Q: The target is a bacterial DUF494 domain-containing protein: MDDANDPHLAMRATVDLLDEVLDVAGLENDAGAQAALAMAFCDRLGDRLDADQRAAVDAARCYWSQQDRTGRHRWHAVYASRLVQQRHVLSPVDRLVWGSLVDNTGLTGYMGEYLVLEALDAGLGLDDVEAVLCGSVPGFAAARVQKPC

The starting minibinder is: SERLKRYAEEIYENAVEYFEETVEDPELLEDIKELLKDILDDIAGGRPLEIRKYKERFLKIARKSPLAAHYIYVVLEYVAEEYKAQ

Predicted starting complex, target first:
């Protein structure tokens, strides 16, 4: 038996594999890939999202599926205003929702690990995080089979 | 442009004030303030904002304080929006 049951080592291994997979797939700077991951974490949280958070994620989904761009812009502005005006009131769920609203390739290169940290803070277990990565990050499931944690 | 610059300065001042009151680790506080200042200097100097330049410093902060990292992320987002407009 190795130390695979140490949650810090397991989390580090998951993040290292995620970074490798994003690099190999050429998704390191893909804002859509970041947003898809953020939305998938929000979906896994389910009922923990309040009505505003759900509406913002729905608007993000419409934006990234190219159905309607206006909802993303509005919710991005709402969330930016809340952060500026309420600088001390931030939840990990709000921060994941923000990740779905960002369309900026310059900000995606380290958001994978950051989003995992926020998902764990929001109360997802590492098994849940890995399930989301397998379903939402192209190539992660295959890479995990070859390099089990 | 001047209005956006003032807005970015307000974000910086608010974040620094908050973290000076709440962060007990002086090394973390200094890391936060220095990263925010370097971002603002890039904006003032007209240099492209490239996240990889700051990746390890951002993640070092995020591992200790996701809240601090989020404030920095918001600042980077506003800078990136202004950069895209150019």
């Amino acid at each position: 038996m190795d130390d695979a049951n140490d949650p810090h080592l397991a989390m580090r291994a998951t993040v290292d594999l995620l970074d490798e997979v994003l690099d190999v797939a050429g998704l390191e700077n893909d804002a859509g890939a970041q947003a898809a991951l953020a939305m998938a974490f929000c979906d896994r949280l389910g009922d923990r999202l309040d009505a505003d958070q759900r509406a913002a994620v729905d608007a993000a989904r419409c934006y990234w599926s190219q159905q309607d761009r206006t909802g993303r812009h509005r919710w991005h502005a709402v969330y930016a205003s809340r952060l500026v005006q309420q600088r001390h009131v931030l939840s990990p769920v709000d921060r994941l929702v923000w990740g779905s609203l960002v369309d900026n390739t310059g900000l995606t290169g380290y958001m994978g690990e950051y989003l995992v940290l926020e998902a764990l803070d929001a109360g997802l277990g590492l098994d849940d995080v890995e399930a989301v990565l397998c379903g939402s990050v192209p190539g992660f499931a295959a890479a995990r089979v070859q390099k089990p944690c | 442009s001047e209005r956006l610059k003032r807005y970015a300065e307000e974000i910086y001042e608010n974040a620094v004030e908050y973290f000076e009151e709440t962060v007990e680790d002086p090394e973390l506080l200094e890391d936060i303030k220095e990263l925010l200042k370097d971002i603002l200097d890039d904006i003032a100097g007209g240099r492209p904002l490239e996240i990889r330049k700051y990746k390890e410093r951002f993640l070092k902060i995020a591992r200790k304080s996701p809240l601090a990292a989020h404030y920095i992320y918001v600042v980077l987002e506003y800078v990136a929006e202004e950069y895209k407009a150019q």

All structures and binding changes here are computational predictions, not measurements.

The first candidate is A69K, in binder helix 4, where alanine rests against target Y114. Does it help or hurt?

A: It hurts predicted binding. No reliable pose emerges, so the cause is uncertain, but lysine may be too long for this spot.

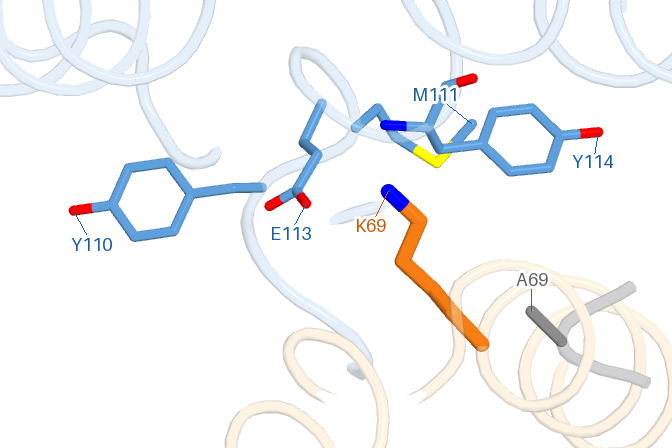
A69K near target Y110, M111, E113 and Y114, with the old side chain gray, the new one orange and target residues blue. Each close-up shows one of several predicted models, with close polar atoms joined by dashes; the text follows the consensus of the predictions, so the two can differ.

Q: Binder F58, in helix 3, contacts target Y110, M111 and Y114, while binder A69 meets that same Y114. Is F58I+A69Y harmful or helpful?

A: Harmful, in the model, and again the pose is uncertain. Crowding at position 69 would fit both candidates, though losing the ring at 58 could also matter.

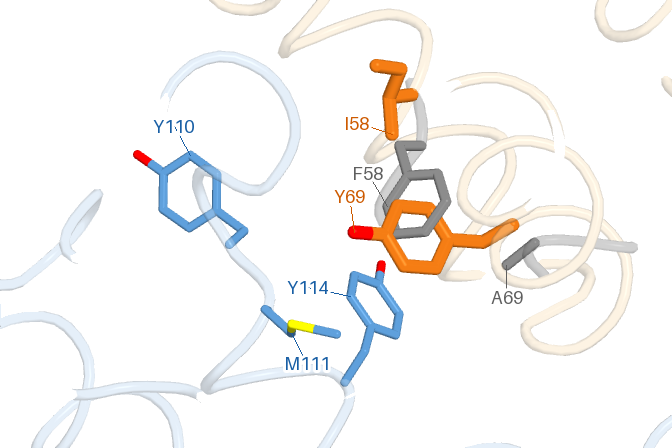
F58I+A69Y near target Y110, M111 and Y114.

Q: Binder Y73, in helix 4, hydrogen-bonds to target Q34 and lies against W98, L107 and Y114. Does Y73L damage the interface?

A: No, it likely benefits binding, and it becomes the baseline. Leucine nestles among target W98, Y110 and Y114. A smaller hydrophobic group may fit these rings well enough to outweigh losing both the Q34 bond and binder H70's bond to target Y114.

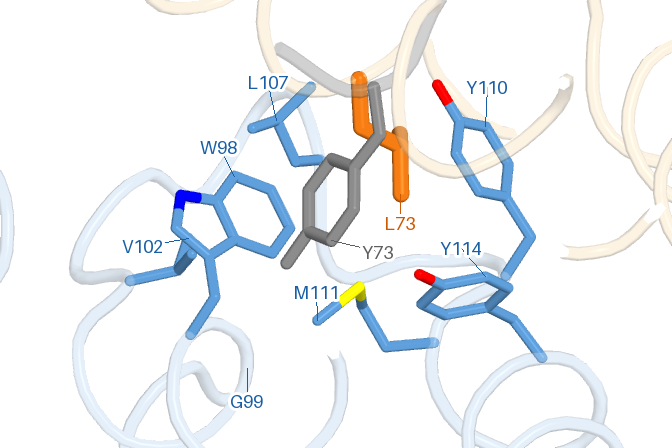
Y73L among target W98, L107, Y110 and Y114.

Q: Binder Y18, in helix 1, grazes target R87. Binder R63, in helix 3, forms a salt bridge with target E113, near R12. Does Y18F+R63K leave binding intact?

A: No, predicted binding is severely impaired. F18 only brushes target L83, and binder L67 loses target R95. K63 loses the salt bridge but stays near the positive R12, a plausible cause, though neither mutation is tried alone.

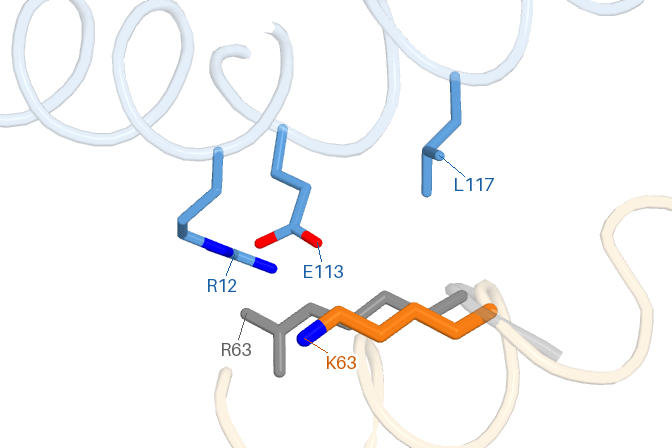
R63K near target R12, E113 and L117.

Q: In helix 3, binder F58 contacts target Y110 and Y114, and binder A62 just reaches target Y114 and L117. Does F58W+A62L tighten or loosen the modelled complex?

A: It loosens it. L62 engages target E113, Y114 and L117, and binder H70 regains its hydrogen bond, but binder W58 and A69 both lack contact with Y114. The added bulk may disturb packing around that ring.

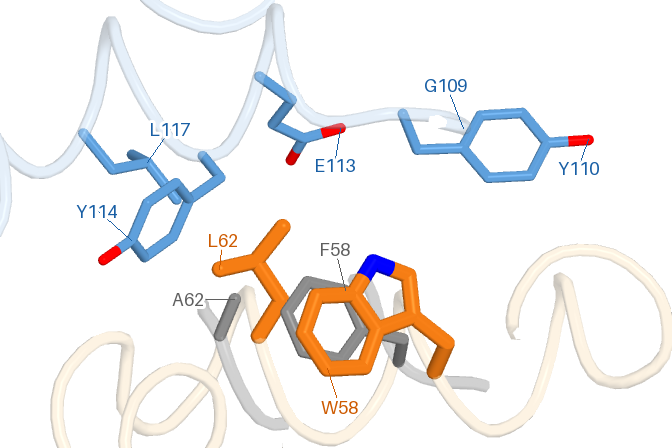
F58W+A62L beside target Y110, E113, Y114 and L117.

Q: Binder R52, in helix 3, makes a salt bridge with target E28. Does R52K help or hurt?

A: Neither, by prediction, so the baseline stays. Lysine meets target N29 instead, and binder H70 bonds to target Y114. The bridge seems dispensable, or its loss is offset.

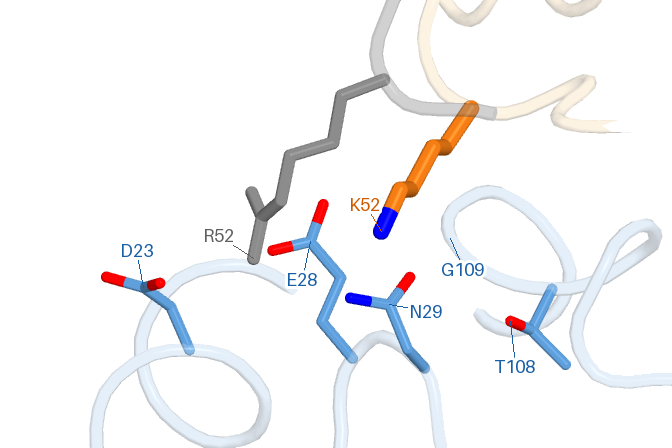
R52K near target D23, E28 and N29.

Q: Binder K55, in helix 3, lies along target G109 and Y110. Is K55H harmful or helpful to the complex?

A: It is predicted to be harmful. Histidine keeps only Y110, and binder F58 loses target Y114. A short, rigid ring may fit less easily here than a flexible chain.

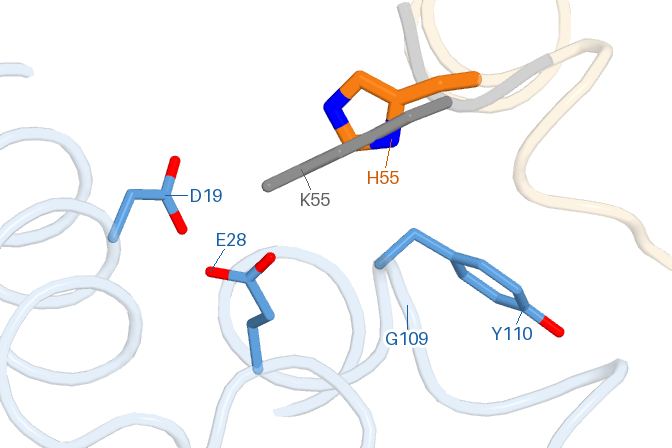
K55H near target E28, G109 and Y110.

Q: In helix 4, binder Y71 touches target L83, while binder E77 hydrogen-bonds to target H76 and contacts L107. Can you tell me whether Y71R+E77D damages the interface?

A: Binding is expected to benefit, and both mutations join the baseline. R71 only skims target L83 and H88. D77 keeps H76 and L107, adds a hydrogen bond to target N104 and meets W98, while binder L76 reaches target L107. The shorter acid may let the helix settle closer, though this pair alone cannot assign credit.

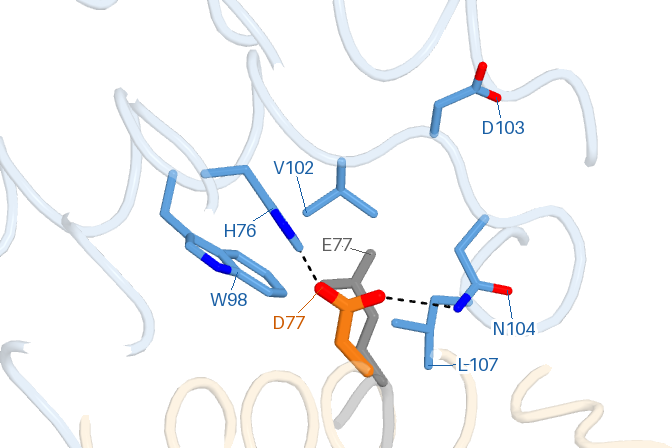
E77D among target H76, W98, N104 and L107.

Q: Binder K84, near the end of helix 4, has a glancing contact with target D103. Does K84R leave binding intact?

A: Yes, predicted binding is essentially untouched, and the baseline stays. Arginine finds no lasting partner, suggesting a peripheral position.

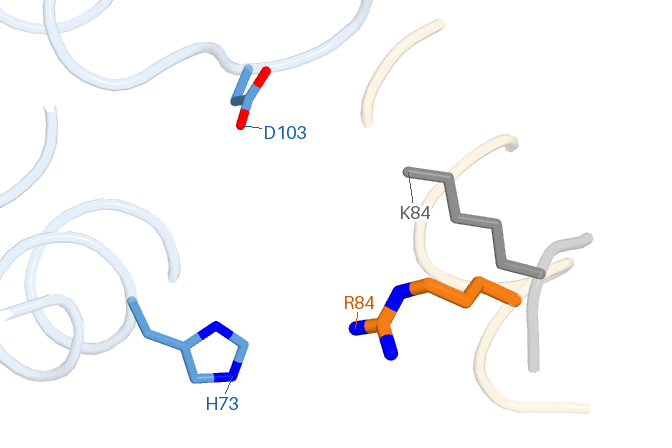
K84R near target H73 and D103.

Q: Binder L73 sits among target W98, Y110 and Y114. In the model, does L73Y tighten or loosen the complex?

A: It loosens it greatly. Tyrosine keeps W98 but trades the other two rings for target V102 and L107. Binder A69 also loses target Y114, and gains elsewhere do not compensate. Both directions of this swap suggest that leucine fits the aromatic cluster better.

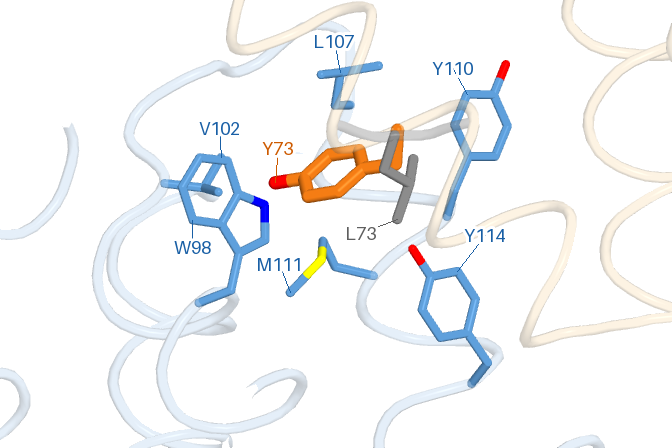
L73Y among target W98, V102, L107, Y110 and Y114.

Q: Binder I51, in helix 3, contacts target L107 and shares a backbone hydrogen bond with G106. Binder R63 pairs with target E113. Does I51T+R63N help or hurt?

A: It hurts predicted binding badly. T51 shifts to target E28, N29, G109 and Y110, N63 loses the salt bridge, and binder L73 loses target Y110. Binder R52 and K55 gain salt bridges, but apparently in a shifted, poorer pose. Either mutation could be responsible.

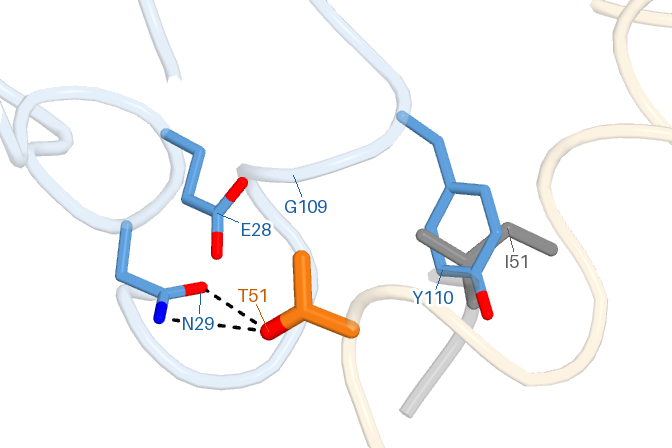
I51T near target E28, N29, G109 and Y110, with the old binder laid onto the new pose.

Q: In helix 4, binder P66 lightly touches target R95, Y114, L117, E118 and D121, and binder L67 rests on target V89 and R95. Is P66R+L67E harmful or helpful?

A: Helpful, by prediction, and this is the new baseline. R66 stretches along target Y114, L117 and E118 and forms a salt bridge with D121. E67 keeps V89, and binder R71 bonds to the backbone of target H88. Arginine's reach and charge plausibly suit this acidic patch, though E67 may contribute.

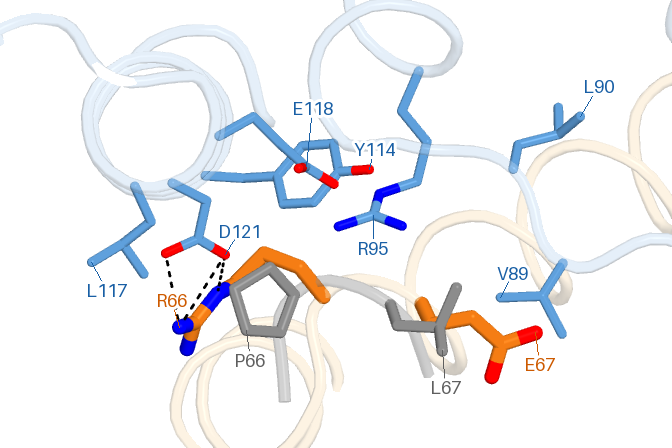
P66R+L67E near target V89, R95, Y114, L117, E118 and D121.

Q: Binder L49, in a loop, contacts target G106 and L107. Binder D77 bonds to target H76 and N104 and touches W98 and L107. Does L49P+D77I damage the interface?

A: Yes, modelled binding suffers. P49 has no stable target contact, and I77 lies against target W98, V102 and N104 without either hydrogen bond. Lost loop packing, lost polar bonds or both could explain it.

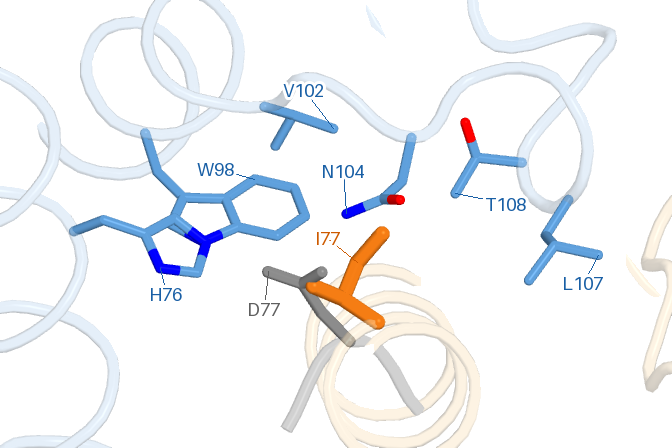
D77I among target H76, W98, V102 and N104.

Q: Binder E50, in the loop, grazes target G106, and binder E67 rests on target V89. Does E50S+E67H leave binding intact?

A: Yes, the prediction is about the same, so the baseline stays. Both contacts persist, suggesting that neither negative charge is essential. Binder R52 and R71 lose bonds to the backbone of target T105 and H88 at little apparent cost.

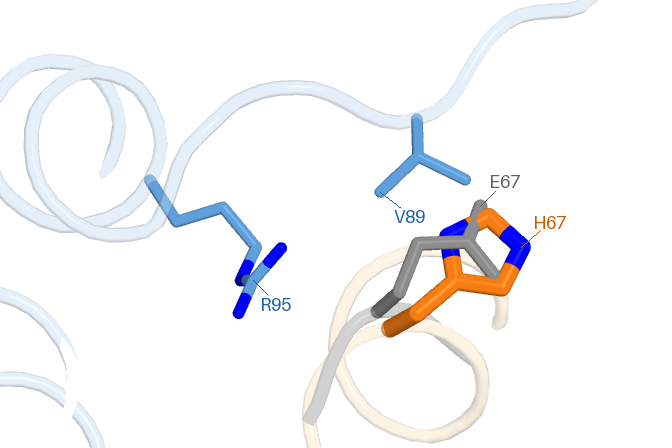
E67H beside target V89 and R95.

Q: Binder R71 hydrogen-bonds to the backbone of target L83 and H88. Does R71Y tighten or loosen the complex?

A: Neither; the modelled complex holds about as well, and R71 stays. Tyrosine leans on L83, and binder V74 gains target A80, so packing may replace the bonds. This hints that E77D drives the gain from Y71R+E77D.

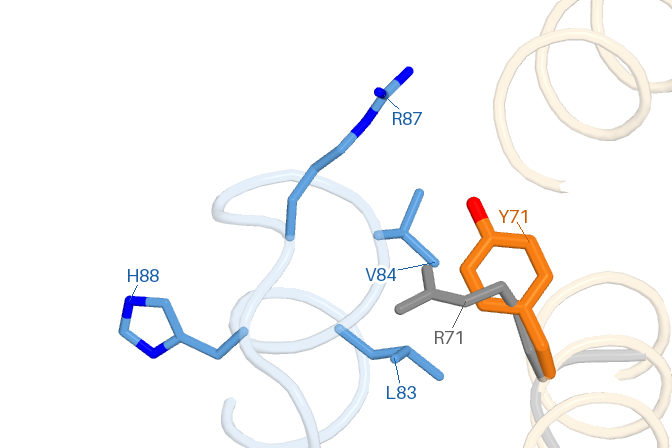
R71Y near target L83, V84, R87 and H88.

Q: Binder F58 contacts target Y110 and Y114, and binder E67 meets target V89. Does F58Y+E67F help or hurt?

A: It hurts predicted binding sharply. Y58 keeps only Y110, and F67 merely brushes target L90 and R95. Binder R66 loses target Y114 and E118, and binder L73 loses target Y110, despite new polar contacts elsewhere. The added hydroxyl or the new ring may disrupt the central packing.

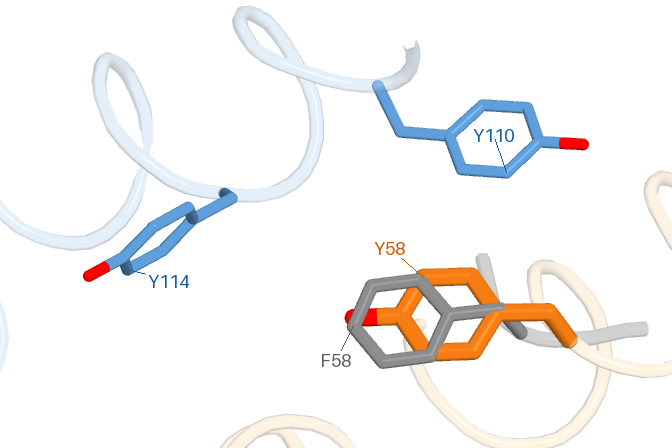
F58Y beside target Y110 and Y114.

Q: Which candidate ranks best overall?

A: The one carrying P66R+L67E+Y71R+Y73L+E77D, with a confidently modelled interface and predicted binding far better than the start: SERLKRYAEEIYENAVEYFEETVEDPELLEDIKELLKDILDDIAGGRPLEIRKYKERFLKIARKSREAAHRILVVLDYVAEEYKAQ

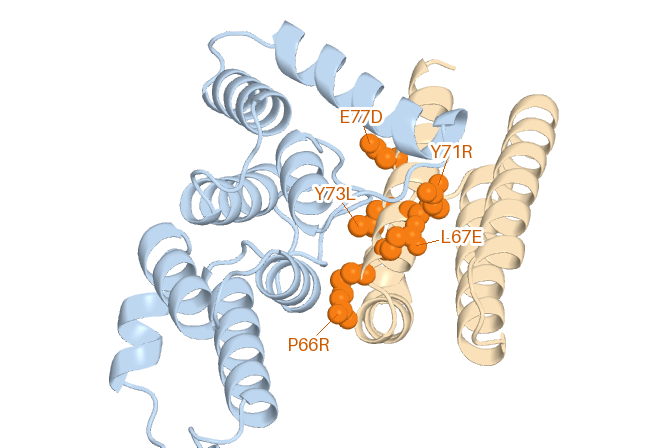
The final complex, with the target pale blue, the binder pale orange and side chains that differ from the start as orange spheres.

Q: What does this target want from a binder?

A: The predictions favor closely fitted hydrophobic packing on target W98, Y110 and Y114. On the binder, that means leucine at 73, phenylalanine at 58 and a small alanine at 69, with H70 and V74 covering target L83 and W98.

Around that core, they favor binder D77 bonding to target H76 and N104, and binder arginines at 63 and 66 reaching target E113 and D121. They also favor keeping binder L49 and I51 against target L107, and a flexible lysine at binder position 55. Several of these preferences rest on paired mutations and are less certain.

Binder positions 50, 52, 71 and 84 tolerate the swaps tried, and 67 accepts histidine. The predictions argue against tyrosine at 73, extra bulk at 58, 62 or 69, and trading central packing for more salt bridges at the rim.